Scientist: A tryptophan stands out in a loop of this site, alongside several phenylalanines and some basic side chains. The target is a DUF192 domain-containing protein from Candidatus Altarchaeales, and the binder is a 77-residue minibinder.

Target: MMKIVNKTRRFTIAEDAEFAKTFFQRFRGLMLSKPRNLVIVATKETIKHTTIHTCFMRFPLNVLWLNSDLEVVCGAKKTGNWRIFKPDKPAKYVVEIGVGNIKNTKVGDRIEFVE

Starting binder: DKEELKAFLKFLIKAALEIYKSRKDESREDTEKVIGLLVNLYNDLNEEDFSEEDAVDIEDITPEQAKEAVKLAEELQ

The two are predicted to dock like this:
């Protein structure tokens, strides 16, 4: 479990989140879950492996895509259900926020995962 | 475990197919692609030499492949 912080703007996005690193963890994502926060970790910096879907979601998500340097490359607020979302640029991490607030986070902001 | 994942996938495919049948809007194409993803993984798990590296990404599924996957999903019922 870890905290997600916007270092650039000095606020906490989420107090409690989990990593999804294994194939099944990444595949499952937050499908059929109660509201919670997840950081999907791709095996490499890509668009393909950080494209997500919101099928089987039980709550709206805020999403941030981060590159290997933990910089925001793309974001989507209050995603609709049963849709596909992809980043504009290659990403290494997909930050999925169900319990928390991305506030005014922008492209270029630096994110920190605090364990 | 492999057998539990296959059972879970069959459940997800059935549920996604029901949502797909009820939809008339632009989410229908995205739902087709997700059905494609689920069906491809289900079929992959039936192969003895499946590797997670070979799993299809949702970005690789063409509209034509997605429509074919819906047909296959209906046959799984």
């Amino acid at each position: 479990m870890m905290k997600i912080v916007n270092k650039t703007r000095r606020f906490t996005i989420a107090e409690d989140a989990e990593f999804a690193k294994t194939f099944f963890q990444r595949f499952r994502g937050l499908m059929l879950s109660k509201p919670r926060n997840l950081v999907i970790v791709a095996t490499k910096e890509t668009i393909k492996h950080t494209t997500i879907h919101t099928c089987f979601m039980r709550f709206p998500l805020n999403v941030l895509w981060l590159n290997s340097d933990l910089e925001v490359v793309c974001g989507a607020k209050k995603t609709g259900n049963w849709r596909i979302f992809k980043p504009d640029k290659p990403a290494k991490y997909v930050v999925e926020i169900g319990v928390g607030n991305i506030k005014n986070t922008k492209v270029g902001d630096r994110i920190e995962f605090v364990e | 475990d492999k057998e539990e994942l296959k059972a879970f996938l069959k459940f997800l495919i059935k549920a996604a197919l029901e949502i797909y049948k009820s939809r008339k809007d632009e989410s229908r194409e995205d739902t087709e692609k997700v059905i494609g993803l689920l069906v491809n993984l289900y079929n992959d798990l039936n192969e003895e030499d499946f590797s997670e590296e070979d799993a299809v990404d949702i970005e690789d599924i063409t509209p034509e492949q997605a429509k074919e996957a819906v047909k296959l999903a209906e046959e799984l019922q």

Colleague: That is the target's Trp82. Every structure and outcome here is computed, and none rests on measurement. The binder's first helix lies along target Phe24, Phe27, Arg28, Phe56 and Trp82. Its second helix reaches His53, Arg83 and Ile84, and an acidic loop meets Phe23, Lys48 and Lys86.

Scientist: Explain what I19E does to binding.

Colleague: It is predicted to enhance binding, and becomes the running best. Glu19 rests against target Trp82, as isoleucine did, while binder Ala16 gains contact with that ring and Asp57 forms a salt bridge to target Lys48. Glutamate may suit this spot because its stem can touch the ring while its charge stays in water.

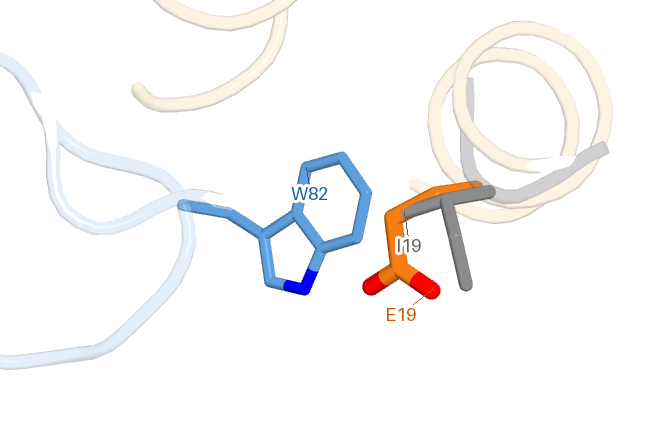
I19E beside target Trp82, with the old side chain gray, the new one orange and target residues blue. In every panel, a dashed line is a polar contact in that particular model; the description keeps to bonds found in a majority of the models.

Scientist: Help me understand how A55L+D57E affects recognition of the target.

Colleague: Predicted recognition suffers badly. Binder Ala55 lay against target Phe23, and Asp57 paired with target Lys48, but the variant has no reliable placement. Both side chains grow, so crowding is possible, though this pair cannot show which is responsible.

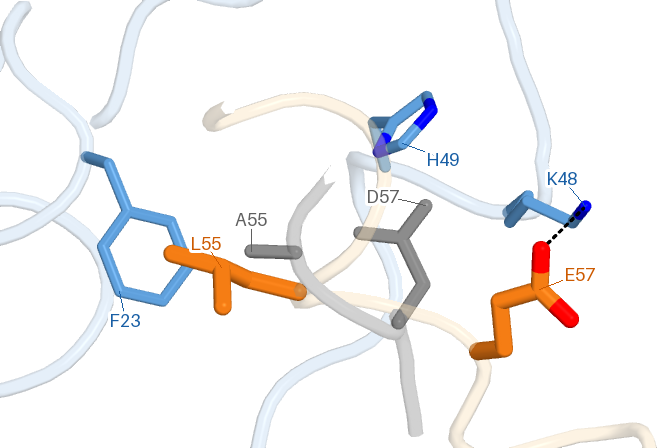
A55L+D57E with target Phe23, Lys48 and His49.

Scientist: Were the binder to carry L38M, how would it fare against the running best?

Colleague: Likely on par, so Leu38 stays. Methionine keeps leucine's contact with target Phe27. Binder Leu12 and Ala16 pick up target Phe27 and Phe56 respectively, while binder Phe8 loses target Leu32. Either hydrophobic side chain seems adequate here.

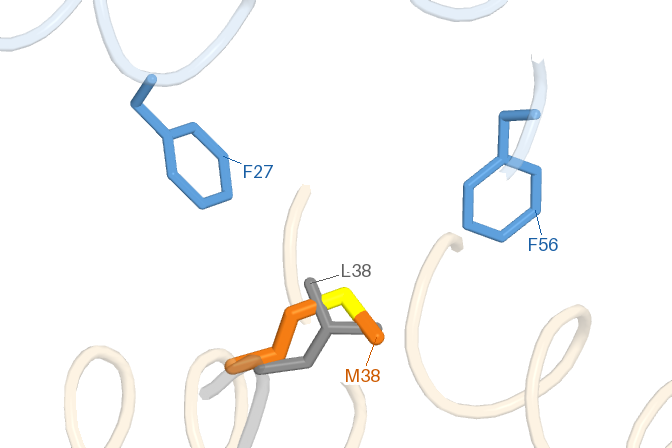
L38M with target Phe27 and Phe56.

Scientist: What would you anticipate from T31F+V34I?

Colleague: A steep predicted decline. Binder residue 31 still touches target Trp82. Residue 34 keeps target His53 and Cys55 but trades Ile84 for Trp82, and binder Arg23 loses that tryptophan. Two larger side chains may overfill the space around its ring.

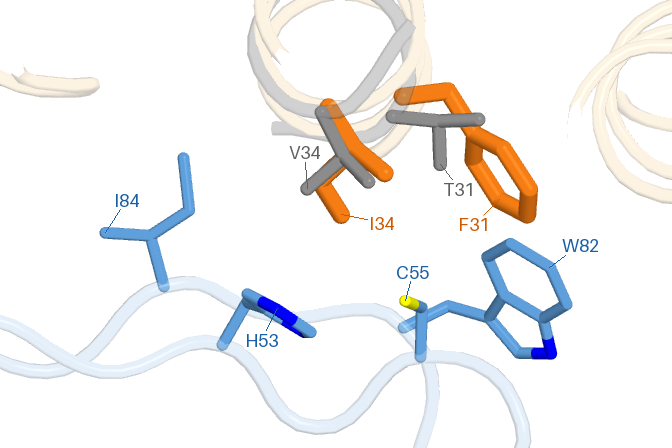
T31F+V34I with target His53, Cys55, Trp82 and Ile84.

Scientist: Does A15G+I58L cost us anything in binding?

Colleague: No, it gains predicted binding and becomes the running best. Gly15 only grazes target Phe56, where alanine sat firmly, but binder Ala16 takes up that contact and Leu12 reaches target Met31. Leu58 keeps target Thr51 and Ile84 and adds His53. The helix may settle closer, or leucine's shape may fit better; neither mutation can take sole credit.

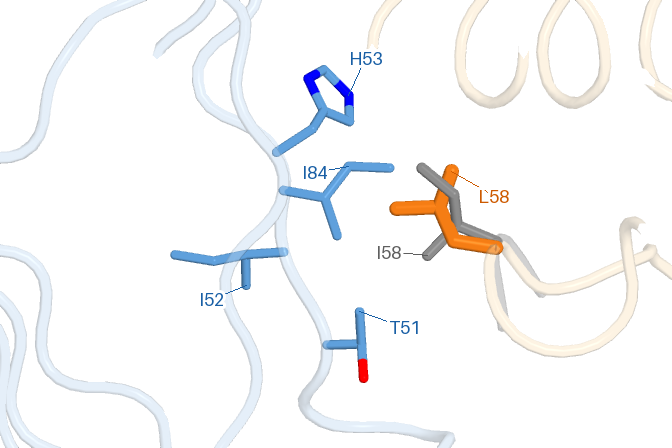
I58L with target Thr51, Ile52, His53 and Ile84.

Scientist: Explain what L12I+E19V+D30I+A55L does.

Colleague: It severely impairs predicted binding, leaving no trustworthy pose. Binder Leu12 sat among target Phe27, Met31 and Phe56, with Glu19 at Trp82 and Ala55 at Phe23. Binder Asp30 made a salt bridge to target Arg83 and a hydrogen bond to the backbone of Ile84. Isoleucine can supply neither, which is one possible cause among several.

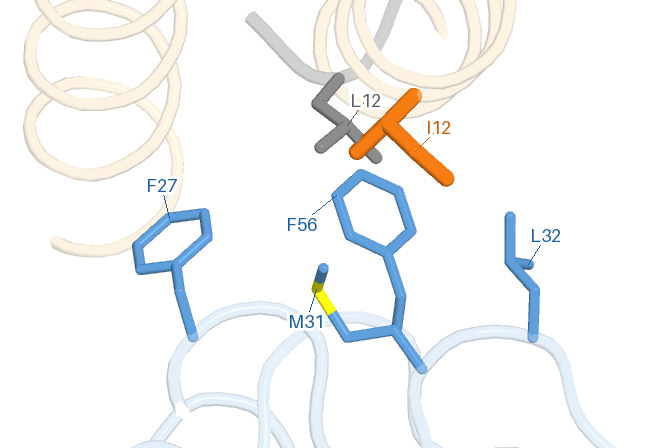
L12I with target Phe27, Met31, Leu32 and Phe56.

Scientist: I wonder how D57K+L58E affects recognition.

Colleague: It is expected to suffer greatly, and the binder finds no dependable position. Lysine replaces an acid paired with target Lys48, inviting repulsion. Glutamate puts charge where leucine nestled against target Thr51, His53 and Ile84. Either mismatch could matter.

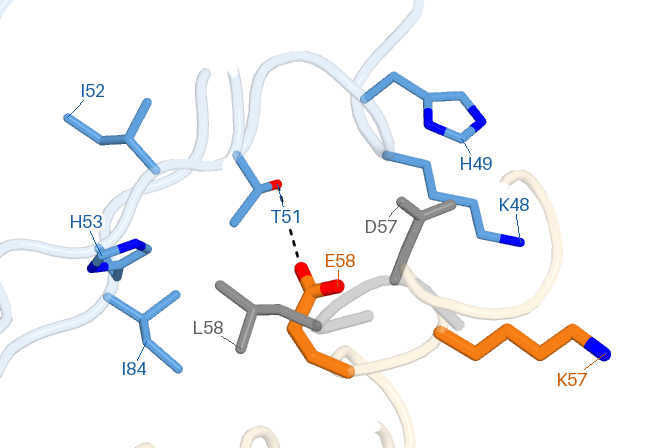
D57K+L58E with target Lys48, His49, Thr51, Ile52, His53 and Ile84.

Scientist: How would a binder with F8W+K33A fare?

Colleague: Likely far worse than the running best. Trp8 adds target Phe27 and Met31 to phenylalanine's contact with Arg28, and binder Glu59 gains a hydrogen bond to target Thr51. However, binder Leu12 loses Met31, and Ala33 hardly reaches target Ile84, which lysine covered. The larger ring may displace its neighbour, or the lysine's long stem may be missed.

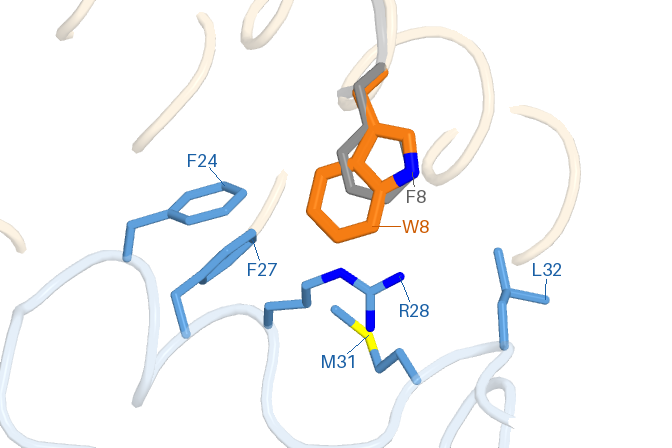
F8W with target Phe24, Phe27, Arg28, Met31 and Leu32.

Scientist: If you tried A55L alone, what would you expect?

Colleague: A large decline in predicted binding. Leucine still meets target Phe23, while binder Glu59 swaps its packing against target Thr51 for a hydrogen bond. Those contacts hardly explain the loss, but I infer that the loop needs a small residue here. This mutation could also account for the poor showing of the earlier variants containing it.

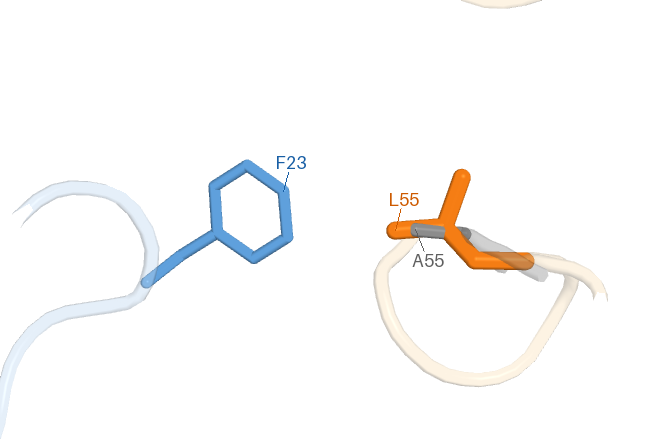
A55L beside target Phe23.

Scientist: Does L12R+G15F+T31H+E59Q cost us anything?

Colleague: Yes, predicted binding falls sharply, with no credible pose. Arg12 brings charge to the patch formed by target Phe27, Met31 and Phe56, and Phe15 adds bulk near Phe56. His31 changes a contact with target Trp82, while Gln59 lacks the charge that paired with target Lys86. Their effects cannot be separated.

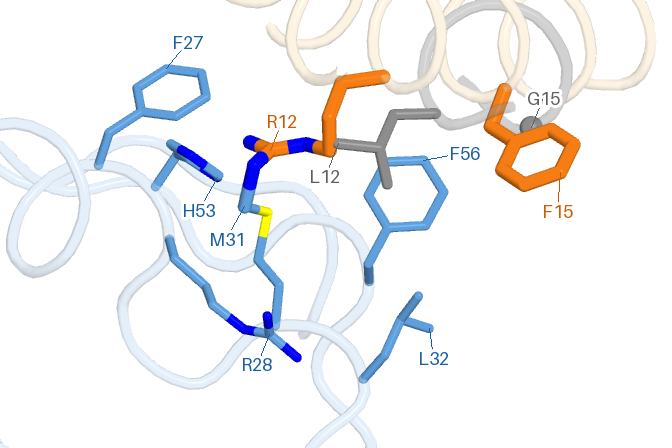
L12R+G15F with target Phe27, Arg28, Met31, Leu32, His53 and Phe56.

Scientist: Explain the effect of R23E+E52P.

Colleague: It strongly impairs computed binding. Binder Arg23 lay against target Trp82, which Glu23 scarcely touches. Pro52 keeps the contact with target Phe23. Binder Ala16 loses target Phe56, though Glu59 gains a hydrogen bond to target Thr51. Arginine's flat, positive tip suits an aromatic ring and may be missed, but proline could also distort the loop.

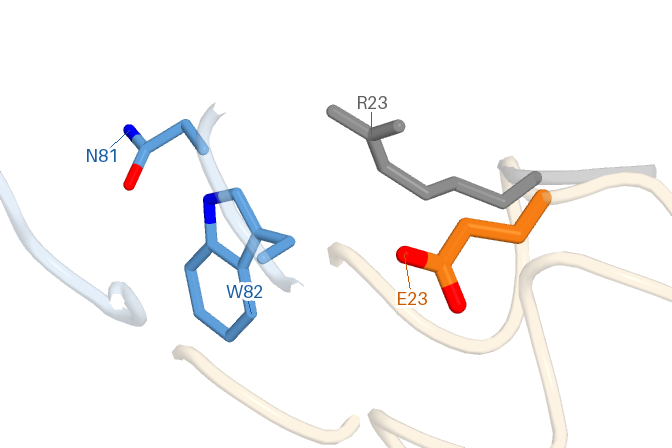
R23E with target Asn81 and Trp82.

Scientist: What happens to recognition with L37W+D57E?

Colleague: Predicted recognition improves, making this the running best. Leu37 only brushed target His53, whereas Trp37 lies against both His53 and Phe27, plausibly filling spare room. Glu57 touches target Lys48 and His49 but lacks the earlier salt bridge, and binder Leu5 gains Phe27. The tryptophan is an appealing explanation, although its contribution is not isolated.

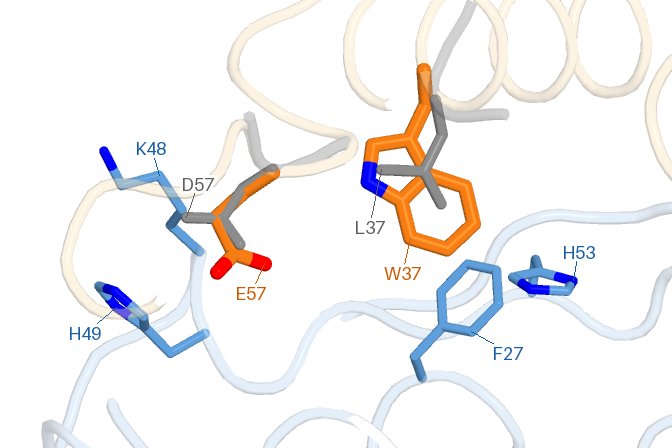
L37W+D57E with target Phe27, Lys48, His49 and His53.

Scientist: Were the binder to carry L5Y+T31I+F50Y+E59D, how would it compare?

Colleague: Likely better, and it takes over as the running best. Tyr5 adds target Phe23 to leucine's contacts with Phe24 and Phe27, and binder Phe8 gains Phe24. Ile31 stays against target Trp82, while Tyr50 remains marginal at Phe23. Asp59 gives up target Thr51 but keeps Lys48 and the salt bridge to Lys86. Broader aromatic contact may outweigh two drawbacks: binder Leu41 loses Phe23, and binder Lys33 comes near the like-charged Lys86.

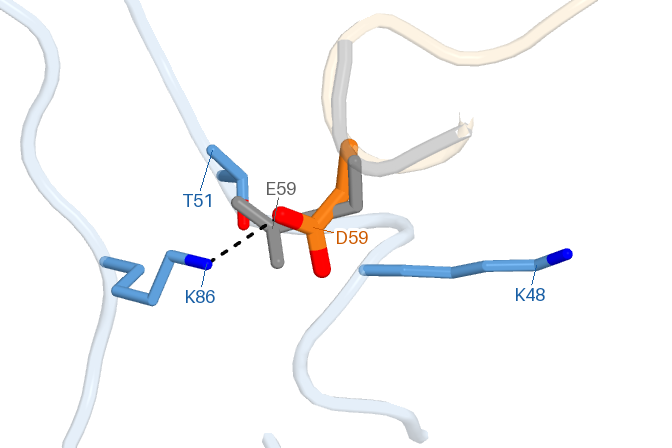
E59D with target Lys48, Thr51 and Lys86.

Scientist: What do you anticipate for A55L+D60R?

Colleague: A major predicted decline. Leu55 still touches target Phe23, but Arg60 loses aspartate's salt bridge to target Lys48 and finds no lasting partner. Binder Phe8 loses target Phe24 and Met31. Binder Tyr50 gains Phe23 and Glu52 pairs with target Arg26, evidently without compensating. Since A55L was costly alone, the charge reversal's share is uncertain.

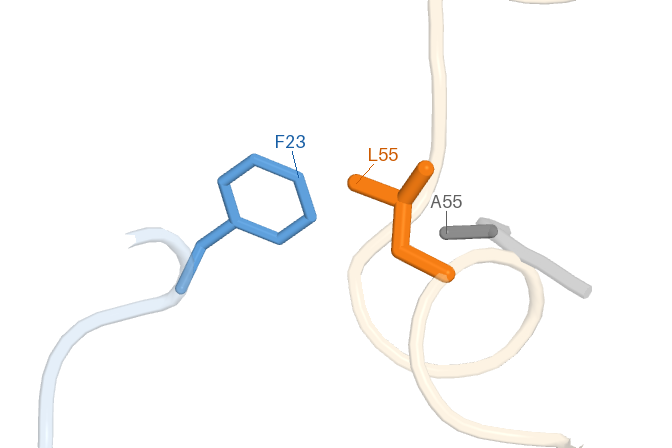
A55L next to target Phe23.

Scientist: Is there a cost to A16F+W37H?

Colleague: Yes, a heavy one by prediction, and no convincing arrangement emerges. Binder Ala16 fitted against target Phe56, where a whole ring may not find room. Histidine is also smaller and more polar than the tryptophan that spanned target Phe27 and His53. Crowding at one position and a gap at the other are both plausible.

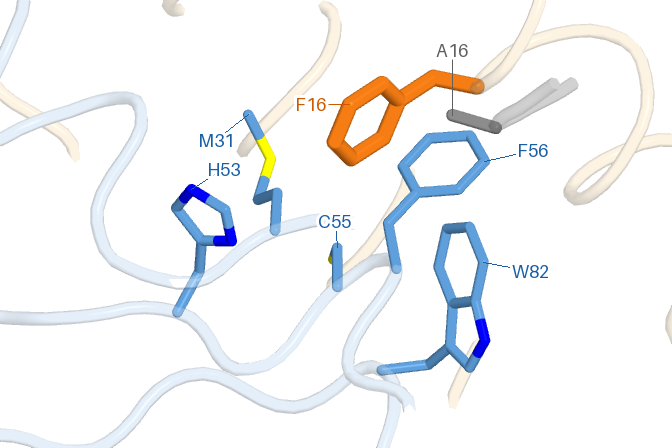
A16F with target Met31, His53, Cys55, Phe56 and Trp82.

Scientist: Explain what L9E+D30N+I31V+E57D does to binding.

Colleague: It is predicted to impair binding greatly, and the pose becomes uncertain. Glu9 puts charge where leucine met target Phe27, and Asn30 cannot form a salt bridge to target Arg83. Val31 shortens the side chain at Trp82, and Asp57 the one at Lys48 and His49. I suspect the charge changes, but none is tested alone.

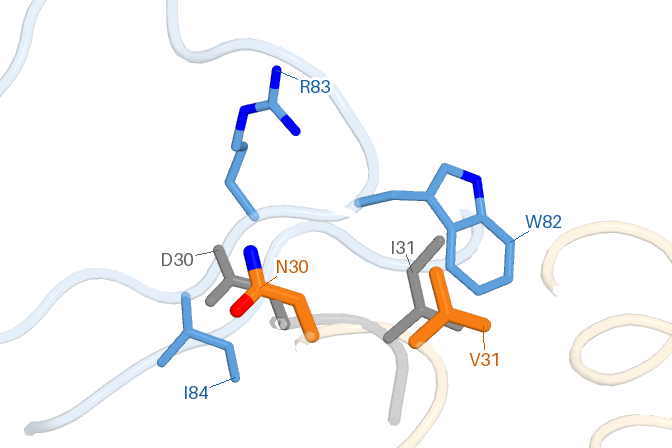
D30N+I31V with target Trp82, Arg83 and Ile84.

Scientist: Help me understand recognition with L12H.

Colleague: It suffers greatly in the prediction. His12 keeps target Met31 and Phe56 but loses Phe27, and binder Phe8 loses target Arg28. This single mutation suggests that a flat, polar ring is a poor substitute for leucine in this hydrophobic patch.

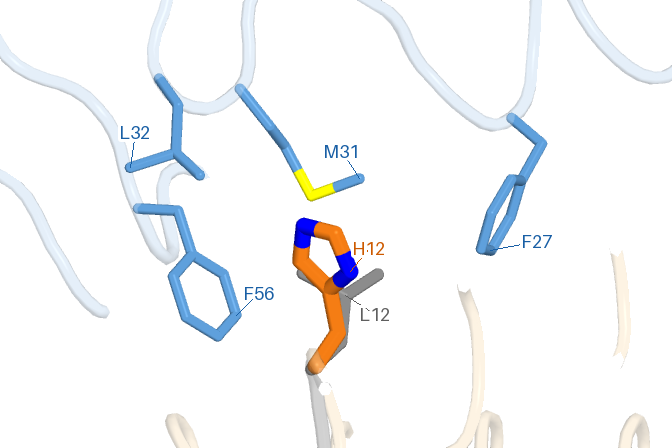
L12H with target Phe27, Met31, Leu32 and Phe56.

Scientist: How would Y5D+R23K+A55V+D59Y fare against the running best?

Colleague: Likely much worse. Asp5 retains only a faint touch on target Phe24 from tyrosine's aromatic contacts, and Lys23 lets go of target Trp82. Val55 stays at target Phe23, while Tyr59 leaves Lys48 and Lys86 for Phe23 and Phe27. Binder Phe8 and Leu9 both lose Phe27. Trp37, Leu41 and Val56 of the binder gain contacts, but the pattern suggests a shifted, poorer fit.

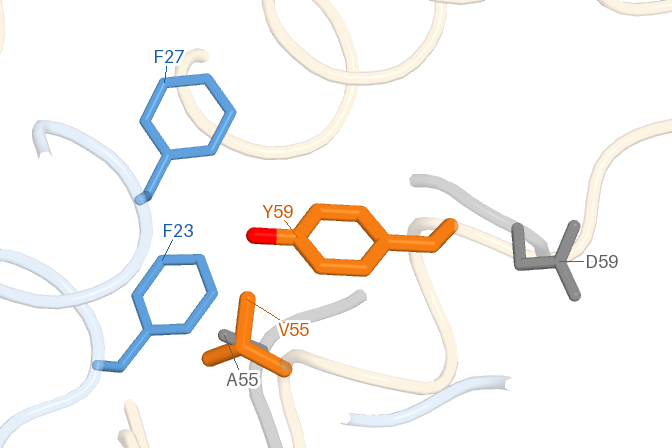
A55V+D59Y with target Phe23 and Phe27, the old binder laid onto the new pose.

Scientist: What outcome would you expect from L12M+A16G?

Colleague: A predicted decline, though a less drastic one. Met12 preserves leucine's contacts with target Phe27, Met31 and Phe56, while Gly16 only skims the Phe56 that alanine rested on. Binder Phe11 gains Phe56, and Phe8 loses target Phe24. The missing methyl group may matter, as may the greater flexibility of both new residues.

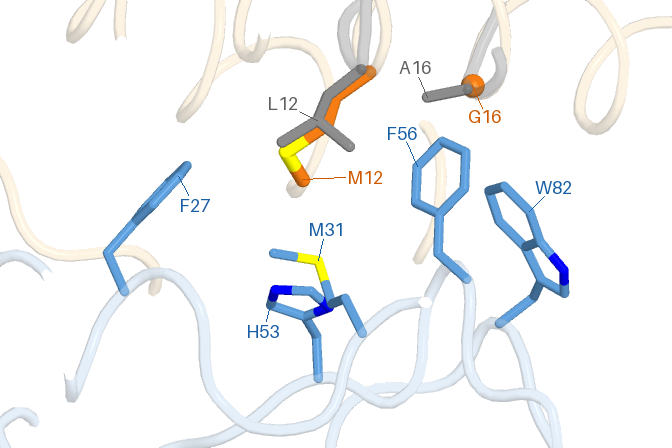
L12M+A16G with target Phe27, Met31, His53, Phe56 and Trp82.

Scientist: Which design is best overall?

Colleague: The one carrying L5Y+A15G+I19E+T31I+L37W+F50Y+D57E+I58L+E59D. It is predicted to bind far better than the starting binder, with a confidently modelled interface.

Final binder: DKEEYKAFLKFLIKGALEEYKSRKDESREDIEKVIGWLVNLYNDLNEEDYSEEDAVELDDITPEQAKEAVKLAEELQ

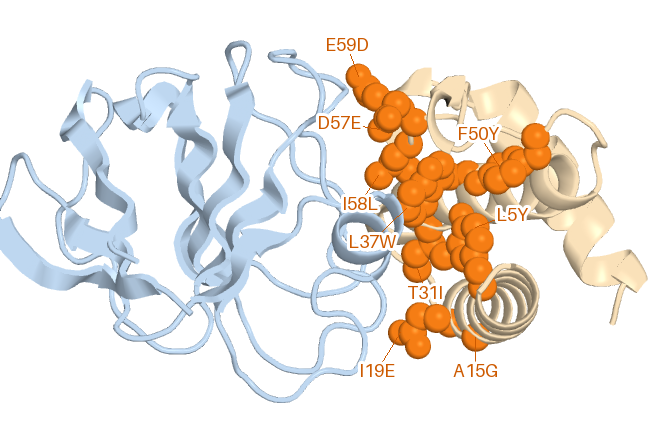
The final complex, with the target pale blue, the binder pale orange and side chains that differ from the start as orange spheres.

Scientist: So what does this target want from a binder?

Colleague: The predictions favor hydrophobic and aromatic cover for target Phe23, Phe24, Phe27, Met31 and Phe56. Binder Tyr5, Phe8, Leu9 and Leu12 supply much of it, supported by Leu38 and Leu41, and methionine also serves at 38. Binder Trp37 spans Phe27 and His53, while Val34 and Leu58 meet His53 and Ile84. Around target Trp82, they favor binder Glu19, Arg23 and Ile31. For the target's basic residues they favor acids, with Asp30 at Arg83, Asp59 at Lys86, and Glu57 and Asp60 near Lys48. Binder positions 15, 16 and 55 do best small, as glycine, alanine and alanine.

The clearest things to avoid are leucine at 55 and histidine at 12, each costly on its own in the predictions. With less certainty, because the mutations came in groups, they also argue against bulky rings at 15, 16 and 31, charge at the hydrophobic positions, and removing or reversing the acids that face the target's lysines and arginine.